Fitting an antibody to a basic patch on a YlxR domain

A surface crowded with lysine and arginine poses an awkward chemical problem. Each side chain ends in a positive charge but reaches it through a long, greasy stem, so a binder can pair with the tip, lie along the stem or hydrogen-bond to the backbone beneath. Here the surface belongs to a YlxR domain-containing protein from Campylobacterota, and the binder is an antibody Fv.

Target sequence: MCIICRSRHPQKSLIRLKQNGKEVIAFNGMGRSFYLCRNCVNDKKKLKGLAKRFKQDLEQLARLLGTLA

Starting Fv: VH: EVQLQQSGPELVKPGASVKISCKASGYLFSISLINWVKQSPEKSLEWIGEMDTMFVTPTYNQNFKAKATLTVDQSSSTAYMQLKSLTSEDSAVYYCARTSDNPKHFDDFTFDVWGTGTTVTVSS VL: DIQMTQSPASLSASVGATVTITCRTSENIDDDLAWYQQRQGKSPQLLVYAADKLEDGVPSRFSGSGSGTQYSLKINSLQSEDVARYYCQHSDKYLTTFGGGTQLEIK

Predicted complex (target, then binder):
């Protein structure tokens, strides 16, 4: 389930992430993870909200998500 | 119905500690941020901090880092704030409030539901 | 840190009047501003978000406006139940700040 829109999606279509201390990173096989759908990843306002929630730089978060898309 | 029910009033002595509870109901607790706000007798509002209830990560107003400790019990959908080394300046009404979980509010971090409030009175 | 200056500190007006409360910020906050109403003995309630958007269930006589460093809450056709204290709020990712509040009374 996407953390932003709360919609159910096929797991293969979701981007899987985790919070590692102060930063958001790609899921590395361990710990609590969360998911984003591709529609929310492409929505600038929703990315601003996500960056604000996780205390991340918006450009840094966008670059991470671009490598995972 | 979304509700934040806070623990009852506290009358405490200087130097003591108090722990205030904020029990959430009517929504998925792990998706919200729970904020804590102090309202002075002069009615000013100060933000104390927030708890990300999914990742259990607090963020504090620097002015309250030495005063407040935020914790959460995810299994009971309850957030807590402990205030330590109490003085008369800590006498106030304390609120918990959630950041809105409505998708149209996702980027504005407004508080759409506030708790019932907890009055703390520090006596001499 | 962003400074939030809310004015007036108090105001008194007749039922049916139009009143305006202002909130000035020390820097541009890009419309990330909310307004809350707190009736005597109650918890605050959200009225306006994103500077000019009305929360569901709030009467249409309330409206928000402004941009940059100056924002306003307007109450048209003032009702007796509008007696309350009003606060503006801004949040960034590390700090939430409130205005000093405005006490509204009916004369």
């Amino acid at each position: 389930m996407c953390i932003i829109c709360r919609s159910r999606h096929p797991q293969k279509s979701l981007i899987r992430l985790k919070q590692n201390g102060k930063e958001v990173i790609a899921f590395n096989g361990m710990g609590r993870s969360f998911y984003l759908c591709r529609n929310c990843v492409n929505d600038k306002k929703k990315l601003k909200g996500l960056a604000k929630r996780f205390k991340q730089d918006l450009e840094q978060l966008a670059r991470l998500l671009g490598t995972l898309a | 119905e979304v509700q934040l029910q806070q623990s009852g009033p506290e009358l405490v002595k200087p130097g003591a500690s108090v722990k205030i509870s904020c029990k959430a109901s009517g929504y998925l607790f792990s998706i919200s941020l729970i904020n804590w706000v102090k309202q002075s007798p002069e009615k000013s509002l100060e933000w104390i901090g927030e708890m990300d209830t999914m990742f259990v990560t607090p963020t504090y107003n620097q002015n309250f880092k030495a005063k407040a400790t935020l914790t959460v019990d995810q299994s009971s959908s309850t957030a807590y704030m402990q205030l330590k080394s109490l003085t008369s300046e800590d006498s106030a009404v304390y609120y918990c409030a959630r950041t809105s979980d409505n998708p149209k509010h996702f980027d504005d971090f407004t508080f759409d539901v506030w708790g019932t409030g907890t009055t703390v009175t520090v006596s001499s | 840190d962003i400074q939030m200056t809310q004015s007036p500190a108090s105001l008194s007006a007749s039922v049916g009047a139009t009143v305006t409360i202002t909130c000035r910020t020390s820097e541009n906050i890009d419309d990330d501003l909310a307004w809350y109403q707190q009736r005597q003995g109650k918890s605050p309630q959200l009225l306006v978000y994103a500077a000019d958007k009305l929360e569901d269930g709030v009467p249409s006589r309330f409206s928000g406006s402004g941009s940059g460093t100056q924002y306003s809450l307007k109450i048209n056709s003032l009702q007796s139940e509008d007696v309350a204290r009003y606060y503006c709020q801004h949040s960034d990712k590390y700090l939430t700040t409130f205005g000093g509040g405005t006490q509204l009374e009916i004369k």

Every structure and every change in binding described here comes from a computational prediction, not an experiment. Numbering runs sequentially along each chain; antibody residues carry VH or VL, and all others belong to the target. Each design is compared with the parent, the best design up to that point.

At the start, CDR-H3 lies along the target's helical stretch from Lys45 to Phe54. In CDR-H2, VH Phe55 rests on Gln19, Phe34 and Phe54, while VH Glu50 and VH Asp52 form salt bridges with Lys55 and Arg53. CDR-L3 meets Lys52 and Lys55.

The first design has leucine in place of VH Glu50 and glutamate in place of VH Asp107, and predicted affinity falls. Leucine cannot keep the salt bridge to Lys55, and the longer acid replaces one that lay against Lys45. The complex is too uncertain to show which matters, and the parent stays.

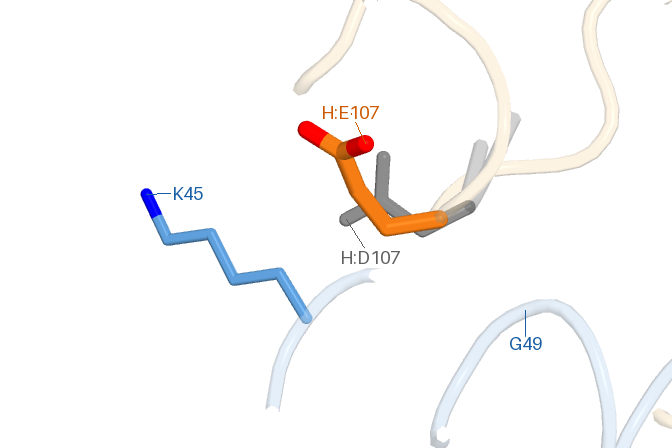
Glutamate in place of VH Asp107 near Lys45 and Gly49, with the old side chain gray, the new one orange and target residues blue. Here and below, any dashes link polar atoms that lie close in one sampled model; the text counts only contacts that most of the models share.

With tyrosine in place of VH Glu50 and threonine in place of VL Ser91, predicted affinity falls steeply. Again no reliable arrangement emerges. Removing the acid facing Lys55 is the shared suspect, though a branched residue might also disturb the backbone hydrogen bond between VL Ser91 and Lys52.

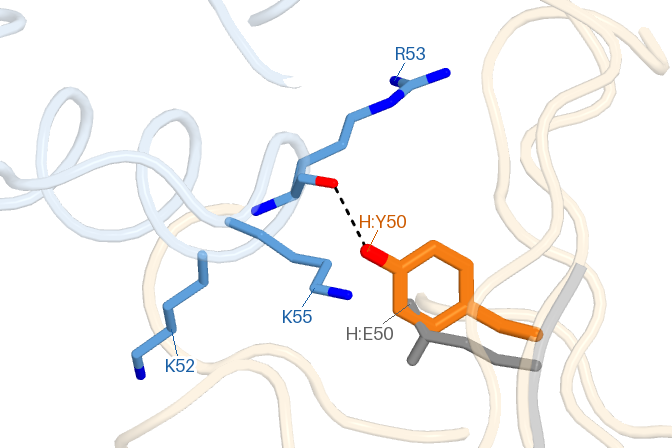
Tyrosine in place of VH Glu50, with target Lys52, Arg53 and Lys55.

Glutamine in place of VH Ser100 and tyrosine in place of VH Phe106 bring a large rise in predicted affinity. Neither residue at VH 100 makes a lasting contact. The tyrosine keeps the ring against Ile4 and Gly49 and reaches Lys46, and its hydroxyl plausibly suits this partly polar site. VH Asp107 also gains contacts with Lys48 and Lys52, and VL Asp32 pairs with Lys52. Credit cannot be divided, and both swaps enter the parent.

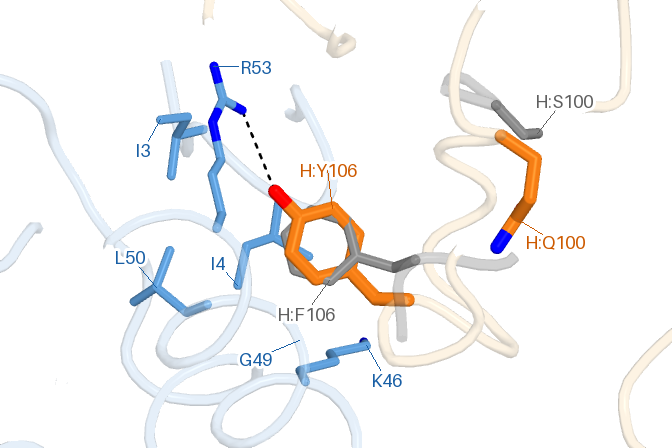
Tyrosine in place of VH Phe106 and glutamine in place of VH Ser100, with target Ile4, Lys46, Gly49, Leu50 and Arg53.

Next come leucine in place of VH Met54 and isoleucine in place of VH Phe55, and predicted affinity rises. The methionine touched Ile3 and made a backbone hydrogen bond to Arg32; the leucine spreads across Ile3, Phe34 and Phe54. The isoleucine gives up Arg32 and Phe34 but holds Gln19 and Phe54, while VH Ile31 gains Ile3. The branched pair seems to share this hydrophobic patch better, and both are kept.

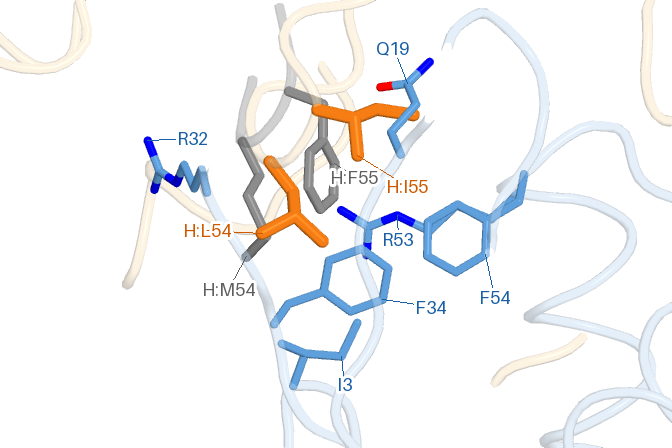
Leucine in place of VH Met54 and isoleucine in place of VH Phe55, with target Ile3, Gln19, Phe34 and Phe54.

Histidine in place of VH Asp52, with aspartate in place of VL Lys93, leaves predicted affinity about level. The histidine trades the Arg53 salt bridge for contact with Phe54, and Arg53 finds backbone hydrogen bonds with VH Gln100 and VH Tyr106. The short aspartate no longer lies along Lys55 or reaches the Gln56 backbone. Gains and losses may cancel, and neither swap is adopted here.

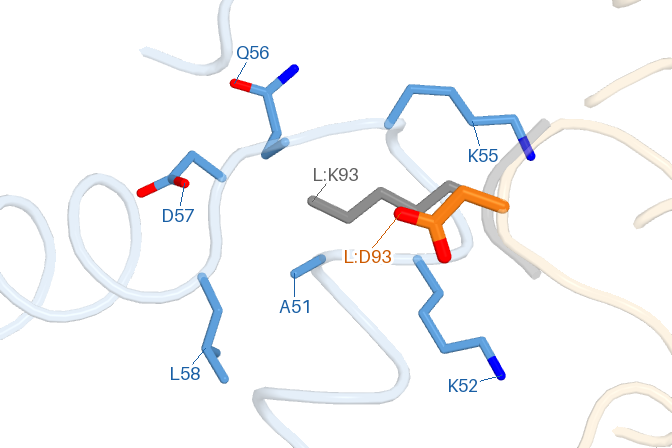
Aspartate in place of VL Lys93, with target Lys52, Lys55 and Gln56.

Predicted affinity falls sharply with methionine in place of VH Leu54 and lysine in place of VL Tyr94. The methionine touches the same residues as the leucine did. The tyrosine, however, lay against Lys55, whereas the lysine finds no stable partner, and neighbouring CDR-L3 backbone hydrogen bonds disappear. Exchanging a ring for a like charge is the likelier culprit.

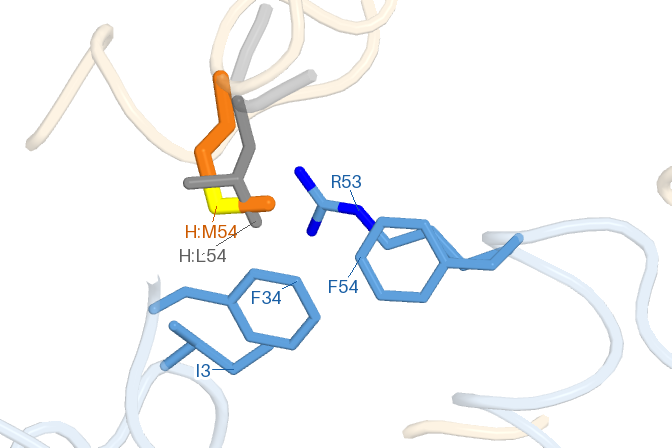
Methionine in place of VH Leu54, with target Ile3, Phe34 and Phe54.

Arginine in place of VH Ile55 and serine in place of VH Asp107 lower predicted affinity. The arginine adds hydrogen bonds to Gln19 and the backbone of Lys22 and Arg53, but VH Leu54 loses Phe54 and VH Ile31 loses Ile3. The serine lets go of Lys45 and removes an acid from among lysines. The new hydrogen bonds apparently do not cover those costs.

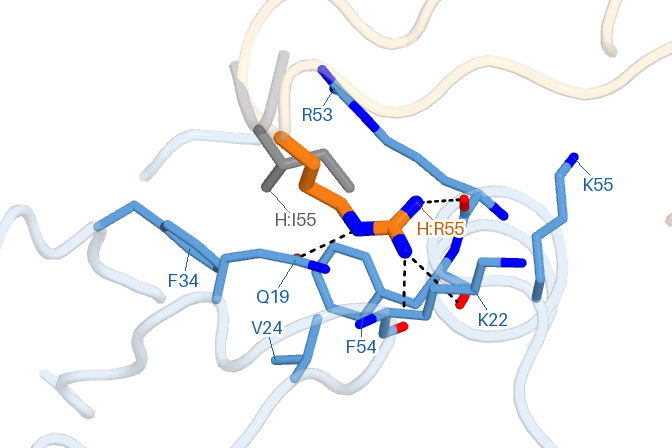
Arginine in place of VH Ile55, with target Gln19, Lys22, Val24, Arg53 and Phe54.

Given threonine in place of VH Ser32 and tyrosine in place of VH Leu54, predicted affinity falls again. The serine only grazed Arg53, and the threonine has no persistent contact. The tyrosine keeps Ile3 and Phe34 but misses Phe54, and VH Ile31 leaves Ile3, suggesting that the ring fits less snugly than leucine.

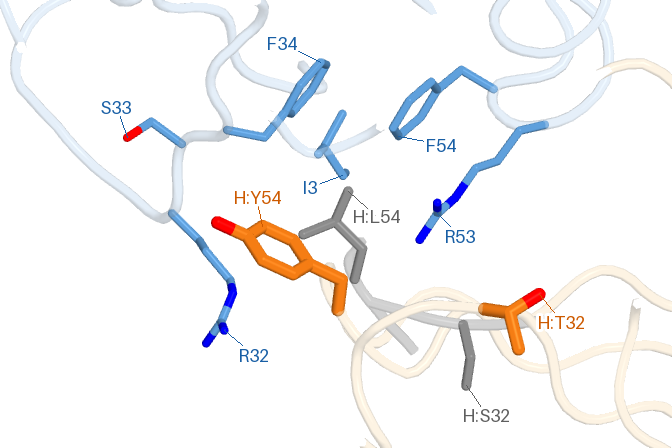
Tyrosine in place of VH Leu54 and threonine in place of VH Ser32, with target Ile3, Arg32, Phe34 and Phe54.

Glutamate in place of VH Asp52 and asparagine in place of VH Asp107 produce a large fall in predicted affinity. The glutamate still pairs with Arg53; the asparagine keeps Lys45 but loses Lys48, and VH Ile31 slips off Ile3. Lost charge beside the helix may contribute, but these modest changes hardly explain the size of the drop.

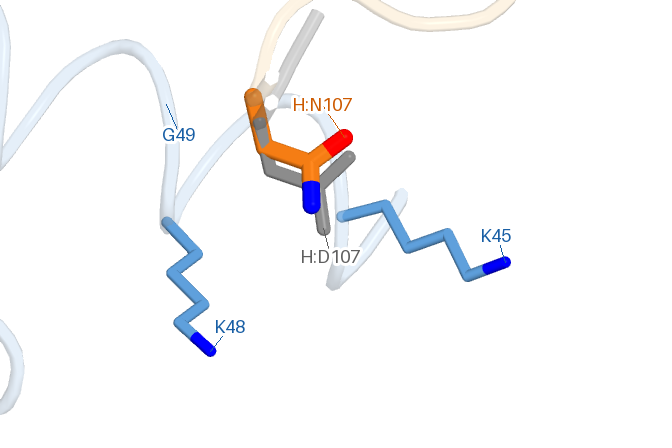
Asparagine in place of VH Asp107, with target Lys45, Lys48 and Gly49.

With phenylalanine in place of VH Leu28 and leucine in place of VH Asp52, predicted affinity is essentially unchanged. The ring adds Arg6 to the existing Met1 contact. The leucine behaves as histidine did, settling on Phe54 while Arg53 turns to CDR-H3, although VL Asp32 loses Lys52. The Arg53 salt bridge looks dispensable, but the parent stands.

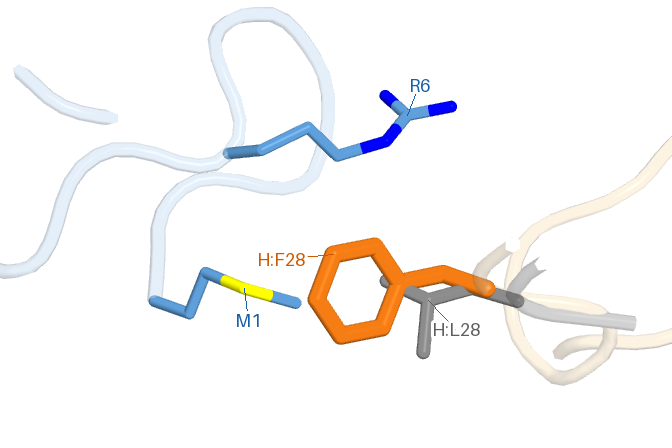
Phenylalanine in place of VH Leu28, with target Met1 and Arg6.

A design with tryptophan in place of both VH Glu50 and VH Leu54, plus serine in place of VL Lys93, sees predicted affinity fall. The ring at VH 50 forfeits the Lys55 salt bridge and only brushes Lys52 and Arg53. The one at VH 54 reaches Met1 and Ser33 but, like tyrosine, misses Phe54. The serine loses the Gln56 backbone. Any of these could be responsible.

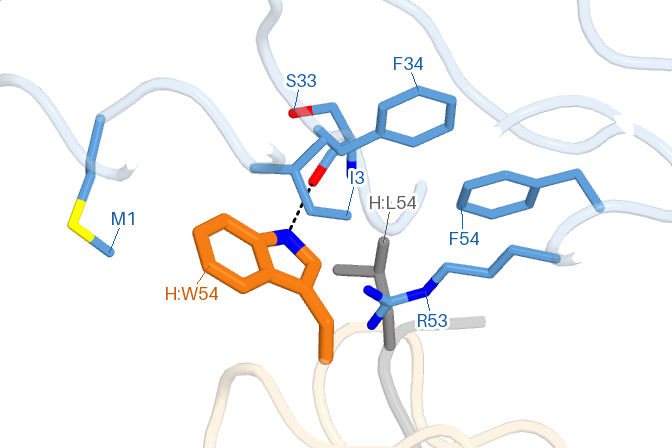
Tryptophan in place of VH Leu54, with target Met1, Ile3, Ser33, Phe34 and Phe54.

Predicted affinity also falls with phenylalanine in place of VH Ile55, valine in place of VH Thr57 and tryptophan in place of VH Tyr106. The phenylalanine regains Phe34 while VH Leu54 loses Phe54, perhaps through crowding. Valine cannot make the threonine's hydrogen bond to Gln19. The tryptophan covers Ile4, Gly49 and Leu50 but lacks the tyrosine's contact with Lys46 and its hydrogen bond to Arg53.

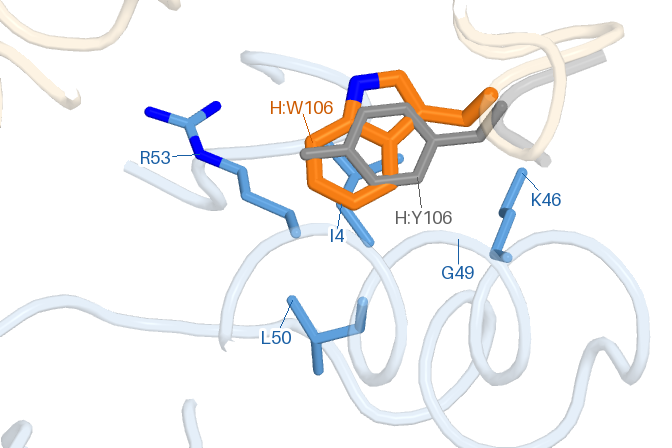
Tryptophan in place of VH Tyr106, with target Ile4, Lys46, Gly49, Leu50 and Arg53.

Histidine in place of VH Asp52, leucine in place of VH Phe109 and aspartate in place of VH Thr110 raise predicted affinity. The histidine again meets Phe54, with Arg53 held by backbone hydrogen bonds to CDR-H3. The leucine lies on Lys52 and Arg53 just as the ring did. VH 110 stays clear of the target, though an acid there might help through longer-range attraction. No swap is isolated, and all three pass into the parent.

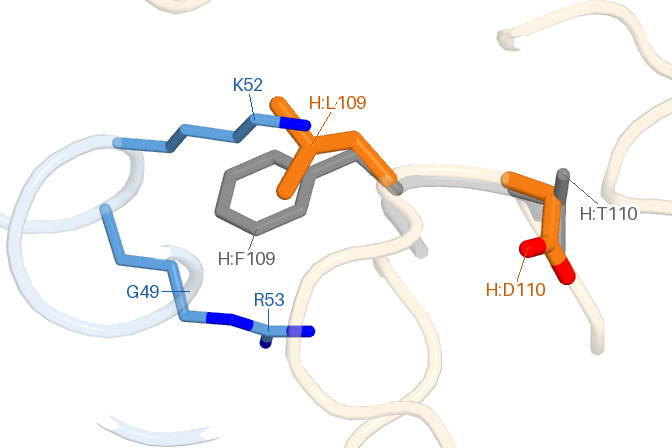
Leucine in place of VH Phe109 and aspartate in place of VH Thr110, with target Gly49, Lys52 and Arg53.

With phenylalanine in place of VH Ile55, glutamate in place of VH Leu109 and glutamate in place of VL Asp32, predicted affinity falls a long way. No dependable structure results, so the cause is open. The swaps enlarge the residue on Gln19 and Phe54, put charge where leucine lay along Lys52 and Arg53, and lengthen the acid paired with Lys52.

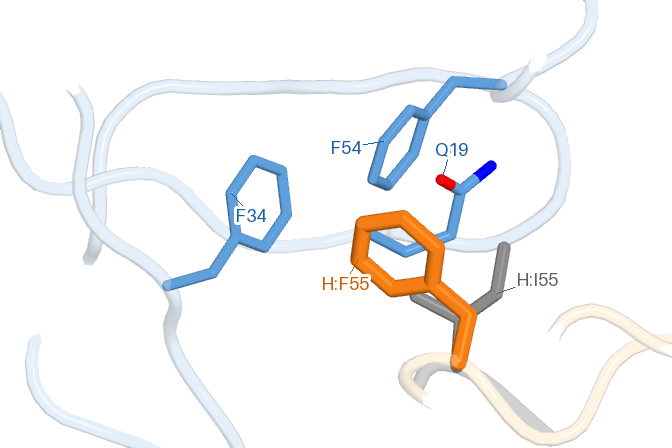
Phenylalanine in place of VH Ile55, overlaid on the parent's pose, with target Gln19, Phe34 and Phe54.

Aspartate in place of VH Thr99 and glutamate in place of VL Lys93 cause a steep fall in predicted affinity. VH 99 only skims Arg53 either way. The glutamate loses the packing on Lys55 and the bond to the Gln56 backbone, but aspartate lost these too in a design that held level, so the contacts alone do not explain the result.

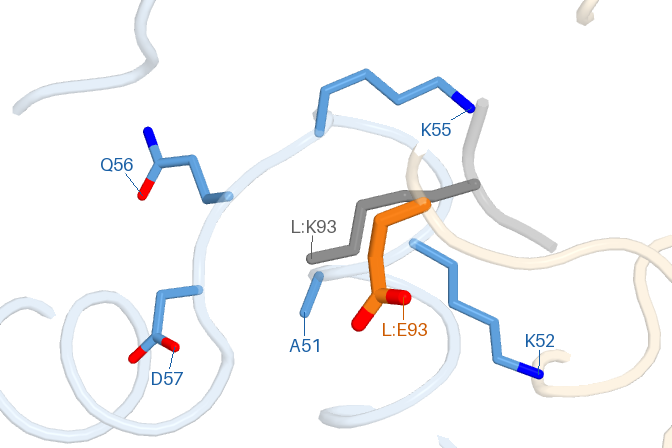
Glutamate in place of VL Lys93, with target Lys52, Lys55 and Gln56.

The best design overall carries VH His52, Leu54, Ile55, Gln100, Tyr106, Leu109 and Asp110, with VL unchanged. Its predicted affinity is far above that of the start, and its interface is modelled with confidence.

Final Fv: VH: EVQLQQSGPELVKPGASVKISCKASGYLFSISLINWVKQSPEKSLEWIGEMHTLIVTPTYNQNFKAKATLTVDQSSSTAYMQLKSLTSEDSAVYYCARTQDNPKHYDDLDFDVWGTGTTVTVSS VL: DIQMTQSPASLSASVGATVTITCRTSENIDDDLAWYQQRQGKSPQLLVYAADKLEDGVPSRFSGSGSGTQYSLKINSLQSEDVARYYCQHSDKYLTTFGGGTQLEIK

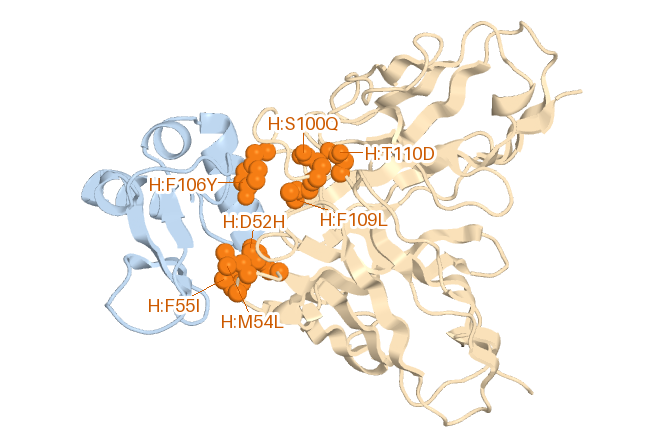
The whole final complex, with the target pale blue, the Fv pale orange and side chains that differ from the start as orange spheres.

Although the swaps always came in groups, the predictions favor a consistent picture. The patch around Ile3, Phe34 and Phe54 prefers branched aliphatic residues at VH 54 and 55, with room for histidine at VH 52. The helix favors tyrosine at VH 106 and a hydrophobic residue at VH 109, with CDR-H3 backbone hydrogen bonds holding Arg53. Acids belong at particular spots: VH Glu50 facing Lys55, VH Asp101 facing Arg6, VH Asp107 beside Lys45 and Lys48, and VL Asp32 facing Lys52. VL Lys93 and VL Tyr94 are best left against Lys55. The predictions argue against large rings or arginine at VH 54 and 55, against replacing VH Glu50 or VH Asp107, and against assuming that any added acid will help on a basic surface.